Side-chain swaps in a minibinder against myo-inositol monophosphatase

The target was myo-inositol-1(or 4)-monophosphatase from Actinomycetes.

Target sequence: MNVTVKDPVTTWTSRLQVARQAAEAAADAIRDQFGQRFVNAYKGPHDVQLTADVIAQKVIVDALREACPGYGIVAEEDEFDRWGGEEFLWAVDPLDGTNNFGYGIAHCALAISLFHDEDVVLAVVADPLTGRTAHCVRGGPLTPRPVPDAGTPLHRATVSLVTGYAEDGRAWGHGFAGWMSERCKRVVNMWAPALDLALVAGGALDAMVCRDAALLDVCAGMFLVAESGGHVVGLDGGPLAVRRSMHERPVSFVAARSPVLAADLLEQVRAYDASRRPAHEGAAAG

Starting binder sequence: MKFTIEELKEMLRILKREIKKVRKELIKHKKGGSPIYDRILEKYIDLFVMYYFTKFKLKREEEKQ

A model of the two together, with the target as the first chain:
């Protein structure tokens, strides 16, 4: 009843600080486990070994509950795997690139975003190994400040590719990577979409093409790209803003530093799809 | 329940000591798959999480100064 209307940016800044501190605590908790594929397993119906993602999730959830009692939480594991309808909902990907982390490949991140109703209002993507983060509130600047967009044309672009795990998604991804190898500077497939989207937002990657990802894995990164002045478009061609209701289906999109590059990549997705199908049977989806 | 900065620092010292003890016990039972090992592992995870949650709380309290 005594809720005072406040400047939304000031409100989200305090919640961003909570998220950053939660991510920092979780990163500290797991850092020494990097490269440890062989954790002694314990018997349980679903857990053959202690994993960094379980530890990271528990630390983040405890921190968010302490600082923001009454906010909902959706995360990867256990009772948190449901998207609720709370006015304020934390979305937590406790360890993006879990396999990379376990194998000792230094390409992984923790991702936290906050939904107010349908919209993301802040996000943090944190690299647990370096302590670097990419973060912002809605309407505020990305930290760290992105490298200015150089207008990189498609043939000079480094493009990340992320696909879903289904058999046809993997086949699509392998073929599309081959397709793009003749059409852009580099295709990379590094299995950490939250980190790669943060790299697009900051300017280290030019773009990402994503097919059939879970919203939990990509919502923070998509928000960072949009807030940094980048462009996120659905594979159907329209601008794509992150909305909570998108969790109900896999998400497919192009995220790019510039609108021209986004359009060019979307054209490549469509051209590749057309090249795979007889014209009468399967007019290119795209 | 709110703790002082000194109390949080003492909690961290205690938790760090307990984590070290439990890690040694895990090493002694490294086969996995026994009920004793599973209980020790759960205790280790709980202590580890509590340590880093306590660090989170300490950092927030220190920032209020």
């Amino acid at each position: 009843m005594n809720v005072t209307v406040k400047d939304p940016v000031t409100t989200w800044t305090s919640r961003l600080q909570v998220a950053r501190q939660a991510a920092e605590a979780a990163a500290d908790a797991i850092r020494d486990q990097f490269g440890q594929r062989f954790v002694n397993a314990y018997k349980g119906p679903h857990d053959v070994q202690l994993t960094a993602d379980v530890i990271a999730q528990k630390v983040i959830v405890d921190a968010l509950r302490e600082a923001c009692p009454g906010y909902g939480i959706v995360a990867e594991e256990d009772e948190f795997d449901r998207w609720g309808g709370e006015e304020f909902l934390w979305a937590v990907d406790p360890l993006d690139g879990t396999n990379n982390f376990g194998y000792g490949i230094a390409h992984c991140a923790l991702a936290i975003s906050l939904f107010h109703d349908e919209d993301v209002v802040l996000a943090v993507v944190a690299d647990p190994l370096t302590g670097r983060t990419a973060h912002c509130v809605r309407g505020g600047p990305l930290t760290p400040r992105p490298v200015p967009d150089a207008g990189t044309p498609l043939h000079r672009a480094t493009v990340s590719l992320v696909t879903g795990y289904a058999e046809d998604g993997r086949a699509w991804g392998h073929g599309f990577a081959g397709w793009m190898s003749e059409r852009c500077k580099r295709v990379v497939n590094m299995w950490a979409p939250a980190l790669d989207l943060a790299l697009v937002a900051g300017g280290a990657l030019d773009a990402m093409v994503c097919r059939d990802a879970a919203l939990l894995d990509v919502c923070a990164g998509m928000f960072l790209v949009a807030e940094s002045g980048g462009h996120v478009v659905g594979l159907d061609g329209g601008p794509l803003a992150v909305r909570r209701s998108m969790h109900e289906r896999p998400v497919s999109f192009v995220a790019a530093r510039s609108p021209v590059l986004a359009a060019d990549l979307l054209e490549q997705v469509r051209a590749y799809d057309a090249s795979r199908r007889p014209a009468h049977e399967g007019a290119a989806a795209g | 329940m709110k703790f002082t900065i000194e109390e949080l620092k003492e909690m961290l010292r205690i938790l760090k000591r307990e984590i070290k003890k439990v890690r040694k016990e895990l090493i002694k039972h490294k086969k996995g798959g026994s009920p004793i090992y599973d209980r020790i592992l759960e205790k280790y995870i709980d202590l580890f999480v509590m340590y880093y949650f306590t660090k989170f709380k300490l950092k927030r309290e220190e920032e209020k100064q």

Every structure and binding outcome here came from prediction, not measurement.

The first candidate swapped binder Glu25 to Leu and Tyr44 to Trp, and scored above the starting design. Position 25, on the first helix, had no lasting target contact either way. On the second helix, Tyr44 had also lacked one, but Trp44 lay against target Gln33, Thr51 and Ile55. The larger ring probably helped, although neither swap was tested alone. Both were kept in the reference, the best design so far and the basis for further swaps.

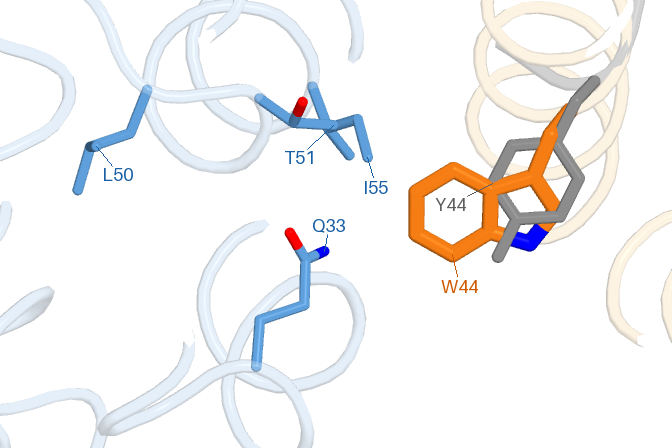
Tyr44 to Trp, with the old side chain gray, the new one orange, and target Gln33, Leu50, Thr51 and Ile55 blue. Here and below, any dashes link polar atoms that lie close in one sampled model; the discussion ignores those that don't recur across predictions.

Swapping binder Phe56 to Leu made predicted binding much weaker. Phe56 had covered target Gln21, Ala22 and Ala63, and the variant could not be placed reliably. Alanines leave room on a helix surface, which a broad ring may fill better than leucine does.

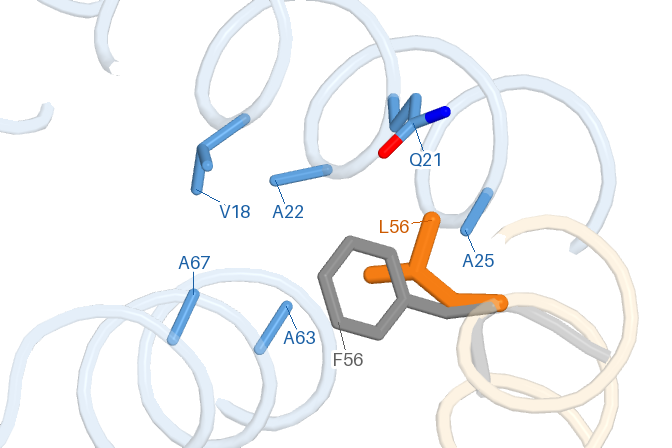
Phe56 to Leu, overlaid on the earlier pose, near target Gln21, Ala22 and Ala63.

Binder Ile45 to Tyr with Phe48 to Met was predicted to be neutral. Position 45 still met target Thr51 and Ile55, and position 48 still met Ala29 and Ile55, suggesting that the new pair did much the same job. Binder Glu63 gained a hydrogen bond to target Gln17 without evident net benefit, and the reference stayed unchanged.

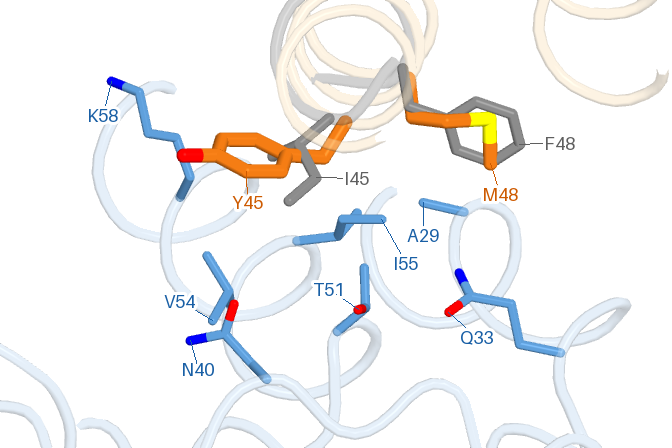
Ile45 to Tyr and Phe48 to Met, near target Ala29, Thr51 and Ile55.

A candidate combining binder Tyr37 to Phe with Trp44 to Tyr scored far below the reference. Tyr37 had only grazed target Phe38, whereas Trp44 had rested on Gln33, Thr51 and Ile55. No dependable binding arrangement emerged. Losing the tryptophan plausibly contributed, but the starting design had formed an interface with Tyr44, so that may not be the whole explanation.

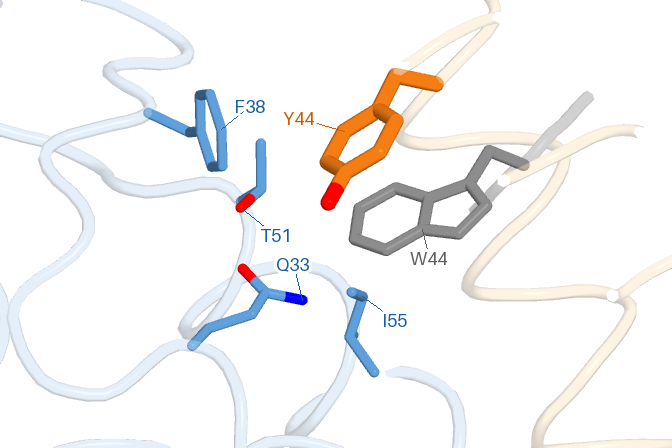
Trp44 to Tyr, beside target Gln33, Phe38, Thr51 and Ile55.

The predicted effect of binder Ile45 to Trp was strongly negative. Isoleucine had sat against target Thr51 and Ile55, and with tryptophan the binder's position became uncertain. The fused rings may have fitted poorly, though tyrosine had been tolerated alongside Met48, so an aromatic ring was not always harmful here.

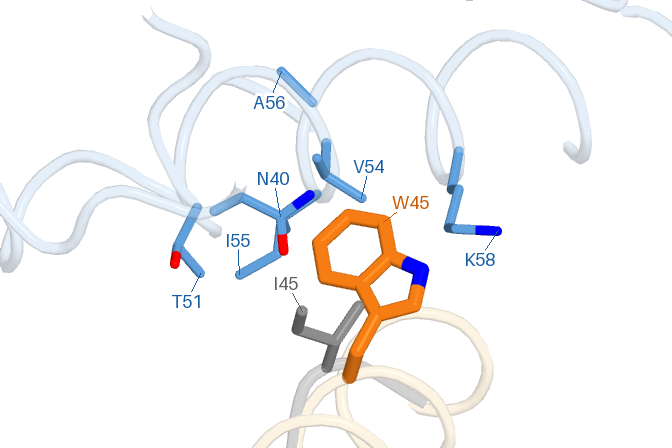
Ile45 to Trp, overlaid on the earlier pose, near target Thr51, Val54 and Ile55.

Binder Phe53 to Leu with Phe56 to Gln was predicted to be highly deleterious. Phe53 had lain across target Asp62, Ala63 and Glu66, next to Phe56 on Gln21, Ala22 and Ala63. Removing both rings left no convincing complex, perhaps because too much nonpolar surface was lost. The share of each swap could not be separated.

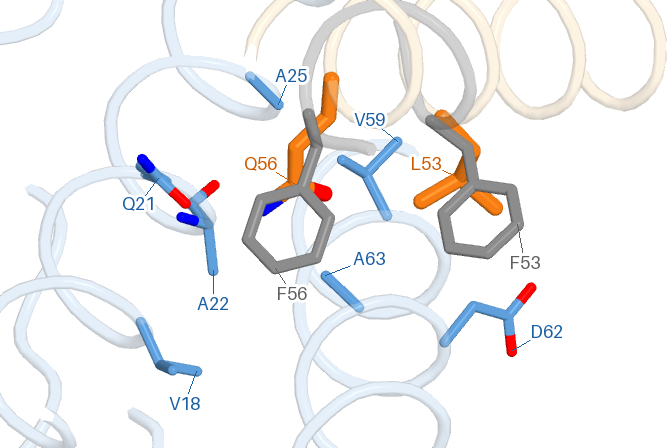
Phe53 to Leu and Phe56 to Gln, with target Gln21, Ala22, Asp62 and Ala63.

Swapping binder Lys57 to Arg and Lys59 to Ser gave stronger predicted binding. Lys57 had scarcely reached target Glu66, while Arg57 lay against it and formed a salt bridge, a pairing that suits arginine's broad, positively charged tip. Ser59 gave up lysine's salt bridge to target Glu24 and only brushed Gln21. Binder Trp44 also lost contact with target Gln33, as did binder Ile45 with target Ile55. The new bridge may have outweighed these losses, but neither swap was isolated. Both entered the reference.

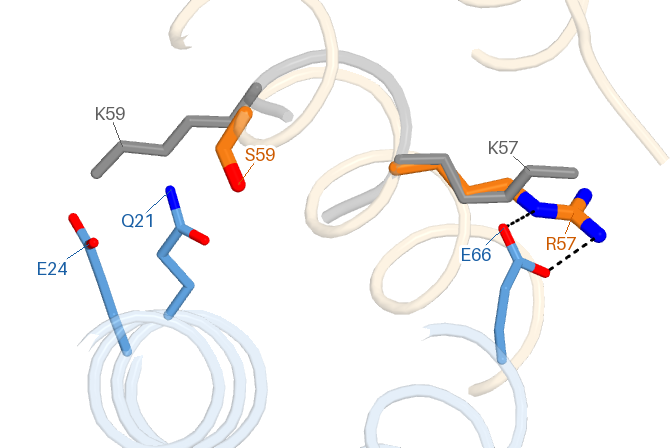
Lys57 to Arg and Lys59 to Ser, with target Gln21, Glu24 and Glu66.

Binder Ile45 to Leu scored far below this new reference. Ile45 had retained its contact with target Thr51, but the leucine variant had no trustworthy placement. These side chains match in size and differ in branching, which suggests that shape mattered beyond hydrophobicity.

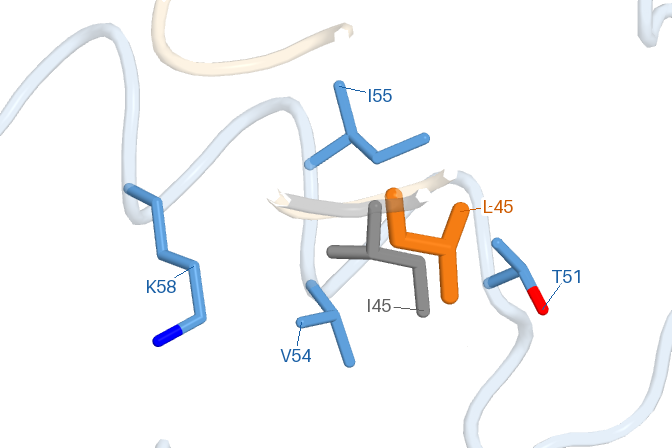
Ile45 to Leu, overlaid on the earlier pose, near target Thr51, Val54, Ile55 and Lys58.

With binder Tyr52 to Phe, predicted binding was much weaker. Tyr52 had nestled against target Asp28, Ala29 and Val59, and removing just its hydroxyl left the complex poorly defined. A polar tip might suit the neighbourhood of Asp28, but no hydrogen bond was identified, so the contacts did not explain the size of the loss.

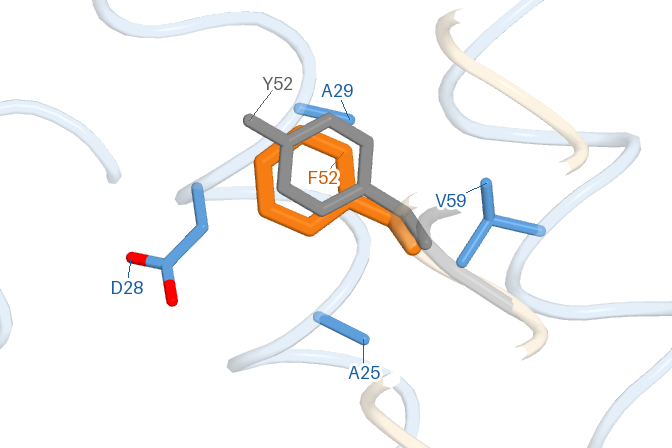
Tyr52 to Phe, beside target Ala25, Asp28, Ala29 and Val59.

Binder Phe56 to Val had a strongly negative predicted effect. Without the ring over target Gln21, Ala22 and Ala63, the binder could not be positioned with confidence. Valine, like leucine, is hydrophobic, so the missing property was probably phenylalanine's reach or flat face.

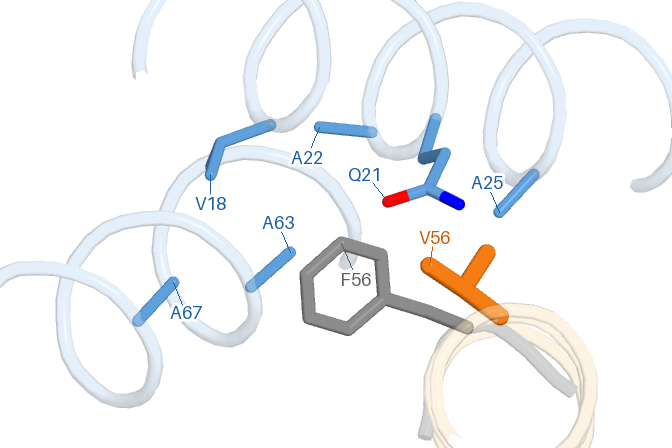
Phe56 to Val, overlaid on the earlier pose, near target Gln21, Ala22 and Ala63.

Swapping binder Lys55 to Asn was predicted to be highly deleterious. Lys55 had formed a salt bridge with target Asp28 in the starting design but made only glancing contact in the reference, and the variant yielded no reliable complex. That faint contact hardly accounted for the result, although longer-range charge attraction may have mattered.

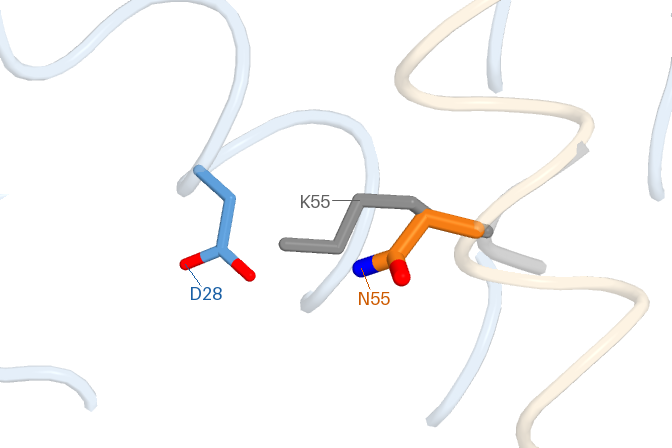
Lys55 to Asn, overlaid on the earlier pose, beside target Asp28.

Binder Phe48 to Met, on its own, scored far above the reference and was kept. Phenylalanine had touched target Ala29 and Ile55, whereas methionine retained only Ile55. However, binder Trp44 regained target Gln33, and binder Ile45 regained target Ile55. The flexible methionine may have let its neighbours settle closer. The same swap had appeared in a neutral pair, where Tyr45 or the earlier residues at 57 and 59 may have masked its value.

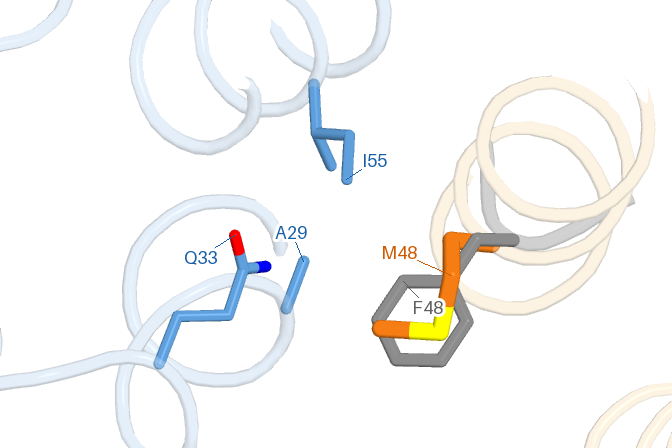
Phe48 to Met, with target Ala29, Gln33 and Ile55.

Binder Phe56 to Leu, repeated in the updated reference, again made predicted binding much weaker. This time the contacts could be read: leucine only skimmed target Gln21 and Ala63. Binder Tyr52 lost target Val59, and binder Arg57 lost its packing against target Glu66. A new contact from binder Ile45 to target Lys58 and a salt bridge from binder Arg60 to target Glu66 did not compensate, suggesting that Phe56 helped seat the surrounding helix.

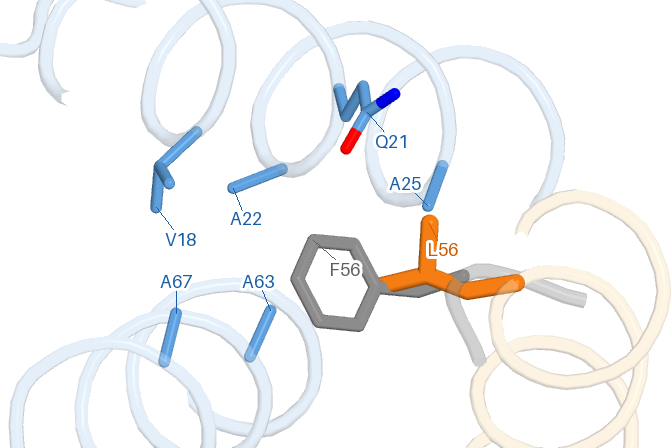
Phe56 to Leu, among target Val18, Gln21, Ala22 and Ala63.

Binder Arg57 to Glu with Ser59 to Gln scored below the reference. Glu57 replaced the salt bridge to target Glu66 with two neighbouring negative charges, while Gln59 made fuller contact with target Gln21 than serine had. Repulsion was the likelier cause, though the paired swaps left this unproven.

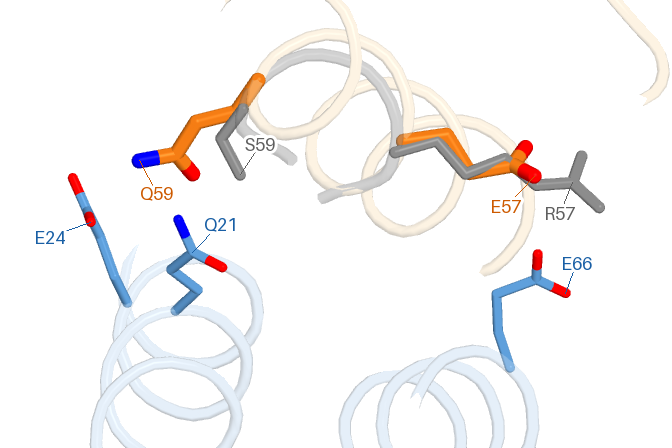
Arg57 to Glu and Ser59 to Gln, with target Gln21, Glu24 and Glu66.

The best design overall carried Glu25 to Leu, Tyr44 to Trp, Phe48 to Met, Lys57 to Arg and Lys59 to Ser. It scored far above the start, with a confidently predicted interface.

Final binder sequence: MKFTIEELKEMLRILKREIKKVRKLLIKHKKGGSPIYDRILEKWIDLMVMYYFTKFRLSREEEKQ

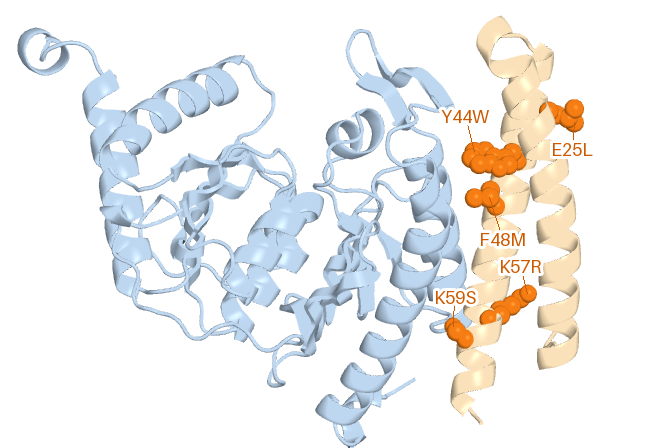
The final complex, with the target pale blue, the binder pale orange and side chains changed from the start as orange spheres.

The predictions favored an interface carried by the binder's second helix. Around target Gln33, Thr51 and Ile55, they preferred a large Trp44, a branched Ile45 and a flexible Met48, with the untested Leu41 and Val49 adding nonpolar contacts. Further along, they favored binder Tyr52, hydroxyl included, against target Asp28, Ala29 and Val59, and the Phe56 ring over target Ala22 and Ala63. The adjacent binder Phe53 was changed only in a pair, so its need for a ring was less certain.

The predictions also favored positive binder residues near target acids, with Lys55 by Asp28 and Arg57 by Glu66, while binder Arg60 and Glu63 supplied hydrogen bonds to target Gln21. On the binder, they argued against smaller side chains at 56, leucine or tryptophan at 45, phenylalanine at 52, asparagine at 55 and, probably, a negative charge at 57.